Student: The site centres on a tryptophan in one helix of the target, a heme-degrading domain-containing protein from Mycobacteriales. The binder is a 91-residue minibinder.

Target: MELPTDSSGWLELFESVLAEENTIDFDRFTYDDAWDLGTAMASRAVASSLPVAIAIHFGEQKVFHRALSGSSATNDDWLMRKFRAVAKHNCSSFAMACKHRASDSDYFVEGGYDPAFIALAGGAVPLRVRGSLIGAVGVSGLAGEDDHRFVVDALLAFRR

Starting binder: MKIFEGIKVENEELKELAEELAEILLSGEVKPGFSKPFEAVLSDGSLVDVFIEKLNTKSTKNSVWLFFKDKVYRFKVNKKGKVKLHIWDIN

Structure prediction before any mutation:
């Protein structure tokens, strides 16, 4: 993914990212689906030797977690903060990162959000059932745009 | 002259780490749009969770973030090397 270098480019990317992730919606998503998606993500990460942590949450419930070699507890902390961005803003943490980078206002200073609690970095994507936000799917350990791409690609493949 | 001259941080090693990373961000070696989390180790073995981000050109959104003990430090650096520091408490 080639990243923008100015505010208008970031806004265009925000809109594109949001449009793509909004096509991801399930008629149902069970606890067993979380295991199947999570293990498929883990298999992809292993095949490429990615130093990542992978998680799926239903609301606050941890329904899948896999840490691969090269990850650490720091990655789990990033995952939680990315998931909070999804829960707060009803879109991916990367979409919010793009929106923040396009904006003149400072999300943390002027918006009053706590950076110890919420993160605007790619890698967490909404999990939706019939349009409703029920949780998030996430990865941490790569550059933010690559974490995001990994999750979206996994969801698109799992959707069918 | 160091770009963080006059910036006050209780832990001088954190200031030095952030300054080195900011100089790397301002260099041509890091492409605009780049961001990356990683861990750094201080001289006493303490871990610092680092997040660096280089936004475009004239923005003041180029940042070095340090998460250390009970605080989050953000060193926001513009293209000319001017620095603004914000600190949050972790509860």
């Amino acid at each position: 993914m080639e990243l923008p270098t100015d505010s208008s480019g970031w806004l265009e990317l925000f809109e594109s990212v949001l449009a793509e992730e909004n096509t991801i919606d399930f008629d149902r998503f069970t606890y067993d689906d979380a295991w199947d998606l999570g293990t498929a993500m883990a298999s992809r990460a292993v095949a490429s030797s990615l130093p990542v942590a992978i998680a799926i949450h239903f609301g606050e419930q941890k329904v899948f977690h896999r840490a691969l070699s090269g990850s650490s507890a720091t990655n789990d902390d990033w995952l939680m903060r990315k998931f909070r961005a999804v829960a707060k803003h009803n879109c991916s943490s990367f979409a919010m990162a793009c929106k923040h980078r396009a904006s003149d206002s400072d999300y943390f200073v002027e918006g009053g959000y706590d950076p110890a609690f919420i993160a605007l970095a790619g890698g967490a994507v909404p999990l939706r059932v019939r349009g409703s936000l029920i949780g998030a799917v996430g990865v941490s350990g790569l550059a933010g745009e690559d974490d995001h791409r990994f999750v979206v690609d996994a969801l698109l493949a799992f959707r069918r | 002259m160091k770009i963080f001259e006059g910036i006050k941080v209780e832990n001088e090693e954190l200031k030095e780490l952030a300054e080195e990373l900011a100089e790397i961000l301002l260099s041509g070696e890091v492409k605009p749009g780049f961001s990356k989390p990683f861990e750094a180790v201080l001289s006493d073995g303490s871990l610092v969770d680092v997040f660096i981000e280089k936004l475009n050109t004239k923005s003041t959104k180029n940042s070095v973030w340090l998460f250390f003990k009970d605080k989050v430090y953000r060193f926001k650096v513009n293209k000319k090397g001017k620095v603004k520091l914000h600190i949050w408490d972790i509860n």

Tutor: That is the target's Trp78, facing the binder's strands. Every structure here, and every verdict on binding, is computed rather than measured.

Student: Binder Ser35, on the first strand, hydrogen-bonds to target Arg101. Does Ser35→Asp favour complex formation?

Tutor: It is predicted to, and this variant becomes the working design. Asp35 makes no lasting contact, so contacts don't explain the gain, though a negative charge may suit the nearby arginine.

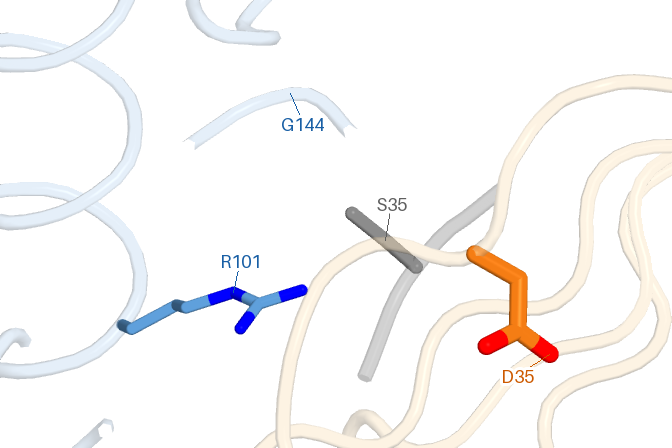
Ser35→Asp near target Arg101 and Gly144, with the old side chain gray, the new orange and target residues blue. Each close-up shows one of several predicted models, with close polar atoms joined by dashes; the discussion ignores those that don't recur across predictions.

Student: Second-strand Glu53 grazes target His100 and Arg101, while loop residue Lys61 hydrogen-bonds to the target backbone at Ser103 and Ser105. Which way does affinity move with Glu53→Lys and Lys61→Tyr?

Tutor: Sharply downward, by prediction, so both are dropped. No reliable binding arrangement emerges. Placing a positive charge near Arg101 could hurt, as could removing Lys61's amine.

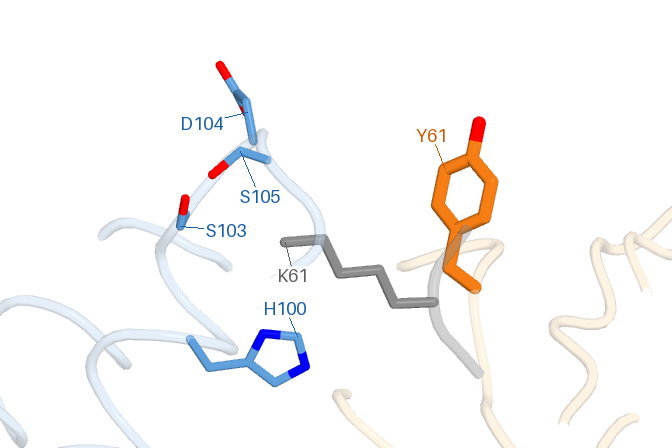
Lys61→Tyr laid onto the earlier pose, with target His100, Ser103, Asp104 and Ser105.

Student: Fifth-strand Trp88 rests against target Phe108, Val109 and Pro115. What does Trp88→Tyr do to the complex's strength?

Tutor: It weakens the modelled complex, so tryptophan stays. Tyrosine reaches only Pro115, which binder Val72 stops touching. The smaller ring probably cannot span this hydrophobic patch.

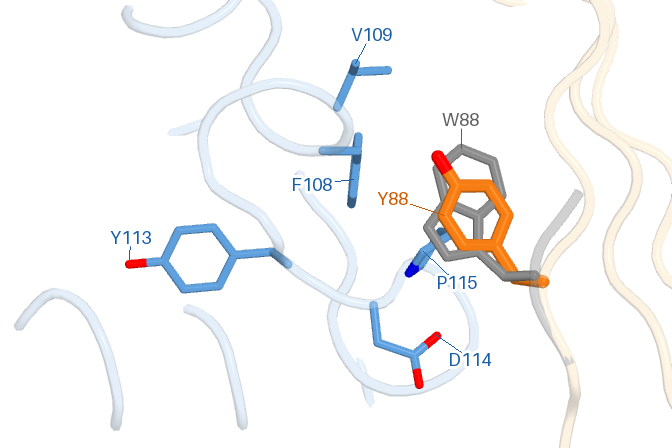
Trp88→Tyr with target Phe108, Val109, Tyr113, Asp114 and Pro115.

Student: Fourth-strand Lys76 forms a salt bridge with target Asp106. Should Lys76→Leu keep, gain or lose binding?

Tutor: It is expected to keep it, and Lys76 stays. Leucine makes no persistent contact, so the bridge seems dispensable, perhaps because binder Arg74 also pairs with Asp106.

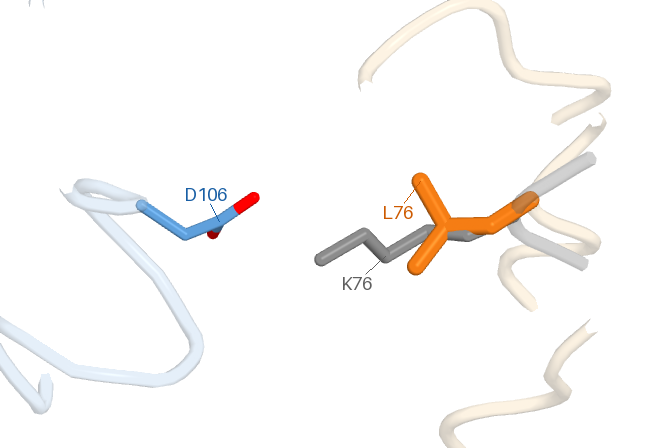
Lys76→Leu beside target Asp106.

Student: Second-strand Asp49 hydrogen-bonds to target Trp78. Loop residue Leu55 leans on target Arg101, and its backbone bonds to target Trp10. Do Asp49→His and Leu55→Asn favour the complex?

Tutor: They strongly disfavour it in the prediction, and neither is kept. His49 touches target Thr74 but lacks the Trp78 bond, while Asn55 only brushes target Thr5, Trp10 and Arg101. Either loss could be responsible.

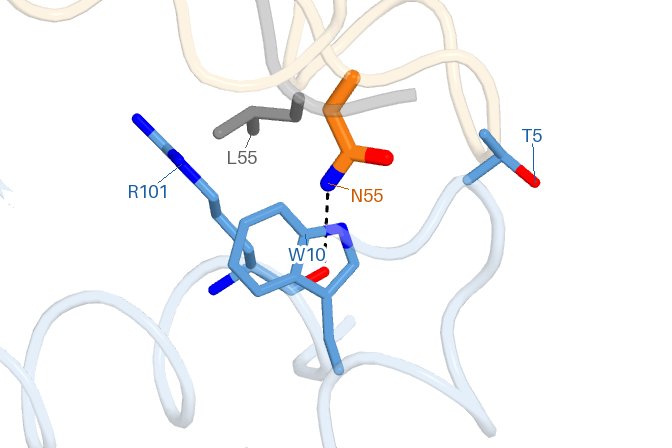
Leu55→Asn with target Thr5, Trp10 and Arg101.

Student: On the first strand, Phe34 nestles against target Ala97, Arg101 and Ala121, and Pro37 against target Trp78. Where does affinity go with Phe34→Met and Pro37→Arg?

Tutor: Predicted affinity falls, so the pair is discarded. Arg37 still meets Trp78, but Met34 holds no contact. Losing the ring may cost packing, or arginine may sit badly near target Lys82.

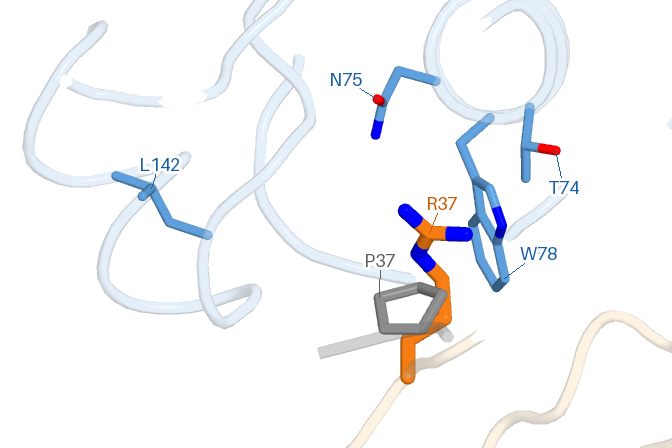
Pro37→Arg with target Thr74, Asn75, Trp78 and Leu142.

Student: Back to Glu53, at the edge of target His100 and Arg101. What does Glu53→Thr alone do to the complex?

Tutor: It greatly weakens the computed complex, leaving no dependable pose, so Glu53 stays. Such light contacts don't explain that. Both threonine and the earlier lysine remove a negative charge near Arg101, which may matter even without a salt bridge.

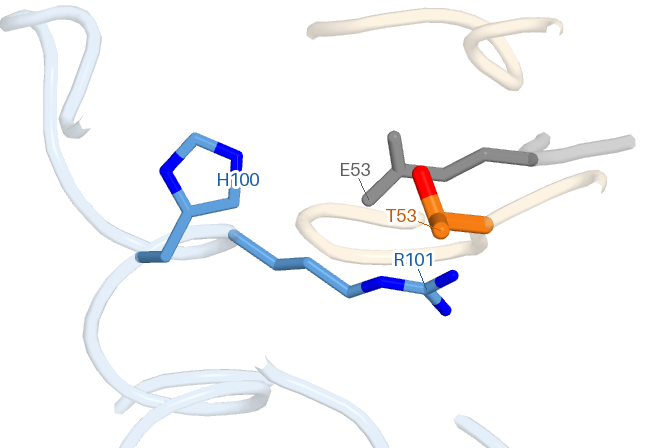
Glu53→Thr laid onto the earlier pose, with target His100 and Arg101.

Student: Pro37 lies against target Trp78, and Asp49 hydrogen-bonds to it. Is binding kept, gained or lost with Pro37→Leu and Asp49→Glu?

Tutor: Some is predicted to be lost, and both are set aside. Leu37 only skims Trp78. Glu49 keeps the bond and touches target Thr74, but binder Glu39 loses its hydrogen bond to that threonine. The bulkier pair may fit this helix less well.

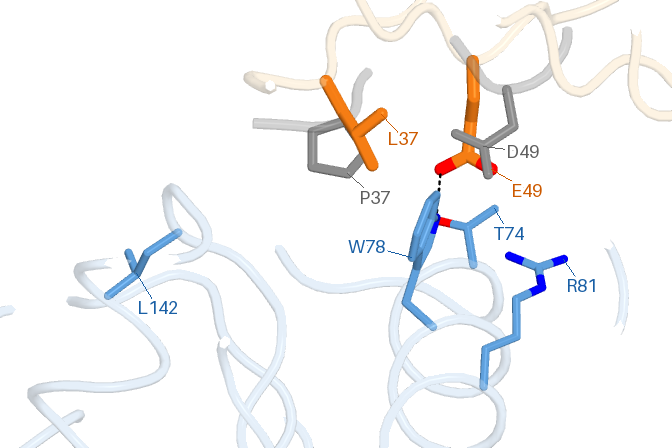
Asp49→Glu and Pro37→Leu with target Thr74, Trp78, Arg81 and Leu142.

Student: Besides Pro37 on target Trp78, fourth-strand Val72 sits against target Pro115 and Ala116. Is the complex favoured by Pro37→Glu with Val72→Ile?

Tutor: The prediction favours it, giving a new working design. Ile72 keeps valine's partners. Glu37 retains Trp78, salt-bridges to target Lys82 and hydrogen-bonds to target Ser140, despite lying near negatively charged target Asp147. Binder Phe34, Asp35 and Lys36 also engage target Ala143, Gly144 and Gly141, respectively. These links plausibly explain the gain, although isoleucine's share is unknown.

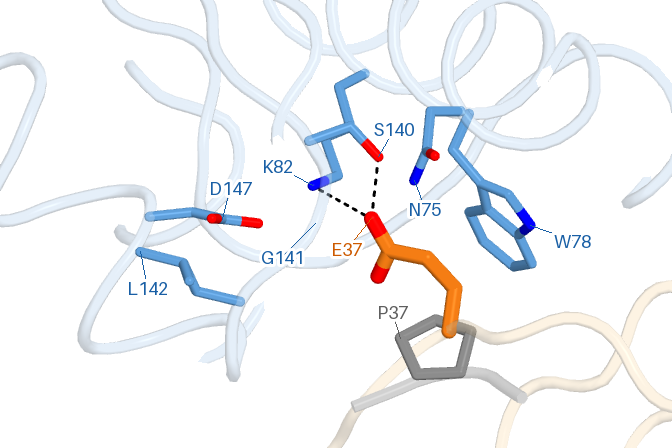
Pro37→Glu with target Trp78, Lys82, Ser140, Asp147 and their neighbours.

Student: Loop residue Asn56 touches target Thr5. Which way does Asn56→Asp shift affinity?

Tutor: Computed affinity stays about level, and Asn56 remains. The similarly shaped aspartate also touches Thr5, so charge apparently matters little here.

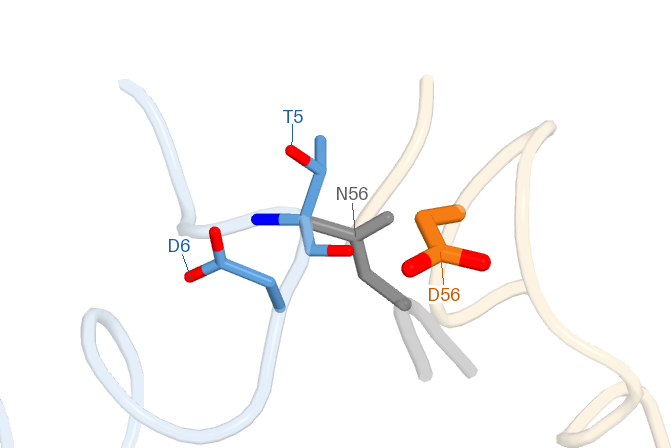
Asn56→Asp with target Thr5 and Asp6, the old binder laid onto the new pose.

Student: The binder's Glu5, in a loop, has no regular partner, while second-strand Phe51 contacts target Trp78 and Ala121. How do Glu5→Lys and Phe51→His affect the complex's strength?

Tutor: They are predicted to weaken it greatly and are not adopted. Lys5 stays unengaged. His51 keeps Trp78 but loses Ala121, and the first strand sheds contacts with target Arg101, Gly141 and Ala143. A smaller, polar ring probably fills this spot poorly, though the charge reversal could contribute.

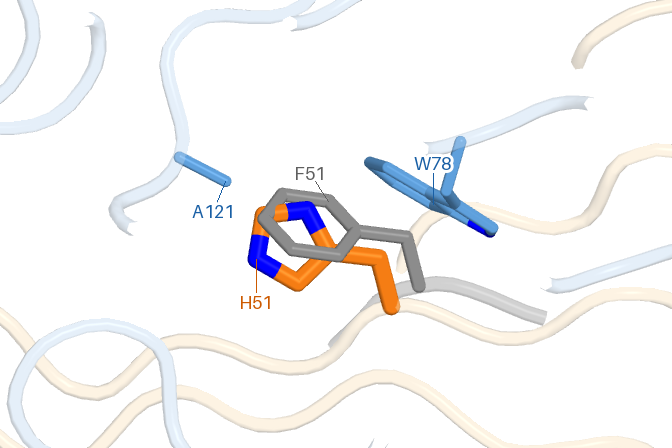
Phe51→His with target Trp78 and Ala121.

Student: The binder's terminal Asn91 has no stable target contact. Would Asn91→Asp keep, gain or lose binding?

Tutor: It is expected to keep it, and the working design stands. Aspartate finds no partner either, presumably lying outside the interface.

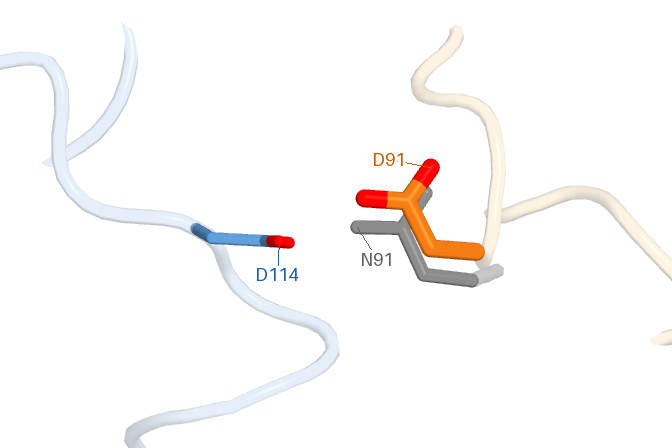
Asn91→Asp with target Asp114.

Student: Asp35 now salt-bridges to target Arg101 and hydrogen-bonds to target Gly144, while Glu37 engages target Trp78, Lys82 and Ser140. Is formation favoured by Asp35→Gln and Glu37→Leu?

Tutor: It is heavily disfavoured in the model, so both acids stay. The binder finds no convincing placement. Neither replacement can form a salt bridge, a likely cause, but their effects cannot be separated.

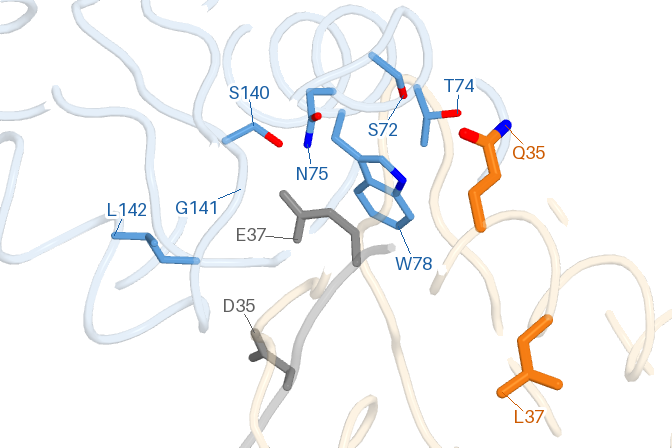
Glu37→Leu and Asp35→Gln laid onto the earlier pose, with target Trp78, Ser140, Gly141 and their neighbours.

Student: First-strand Lys36 hydrogen-bonds to target Gly141's backbone and touches target Ala143, while Asn91 is unpartnered. Where do Lys36→Leu and Asn91→Gln take affinity?

Tutor: Hardly anywhere, by prediction, and neither is carried forward. Leu36 just grazes target Leu142 and Ala143, and Gln91 remains free. The lysine's hydrogen bond appears expendable.

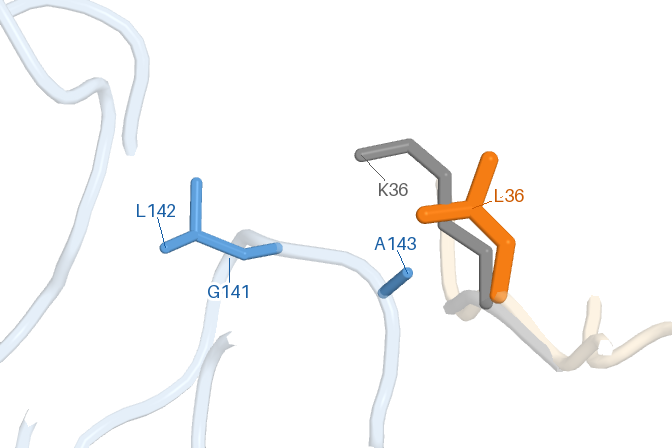
Lys36→Leu with target Gly141, Leu142 and Ala143.

Student: In the binder's loops, Pro32 brushes target Leu3 and Pro4, and Ser59 has no settled contact. What do Pro32→Ser and Ser59→Thr do to the complex?

Tutor: They strengthen the predicted complex, and both are kept. Ser32 hydrogen-bonds to target Pro4's backbone. Thr59 bonds to target Ser7 and the Ser103 backbone, and rests against target Asp104. Binder Asn56 lets go of target Thr5, but the new bonds may outweigh that. Neither substitution can take sole credit.

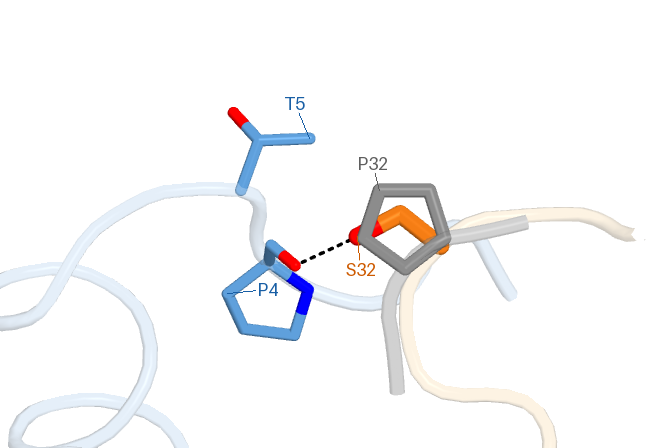
Pro32→Ser with target Pro4 and Thr5.

Student: Which design is best overall?

Tutor: That last variant, carrying Pro32→Ser, Ser35→Asp, Pro37→Glu, Ser59→Thr and Val72→Ile. It is predicted to bind far better than the start, with a confidently modelled interface.

Final binder: MKIFEGIKVENEELKELAEELAEILLSGEVKSGFDKEFEAVLSDGSLVDVFIEKLNTKTTKNSVWLFFKDKIYRFKVNKKGKVKLHIWDIN

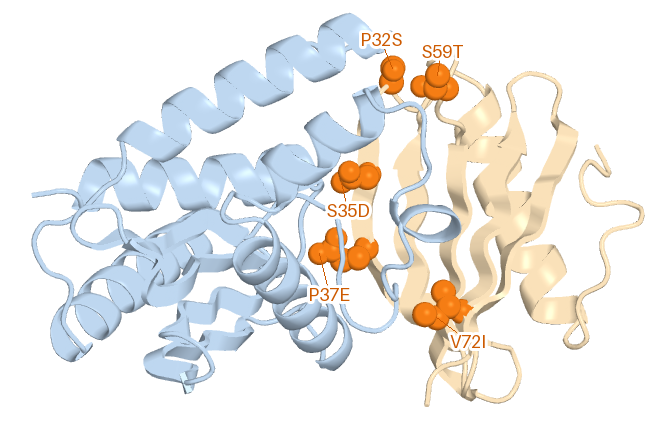
The final complex, with the target pale blue, the binder pale orange and side chains changed from the start as orange spheres.

Student: What does this target want from a binder?

Tutor: The predictions favour acids facing its basic residues: Asp35 for target Arg101, Glu37 for target Lys82, and Asp49 for target Arg81 and Trp78, with Glu53 near Arg101. They also favour hydrophobic cover: Trp88 across target Phe108, Val109 and Pro115, Phe51 against Trp78, and probably Phe34 and Leu55. Small hydroxyl side chains at binder positions 32 and 59 appear to suit the neighbouring target backbone.

The clearest things to avoid are replacing Glu53 and shrinking Trp88, since those were changed alone. Neutralising positions 35 and 37 together also fares badly, while most other preferences likewise rest on paired substitutions. Binder positions 36, 56, 76 and 91 look tolerant of the changes tried.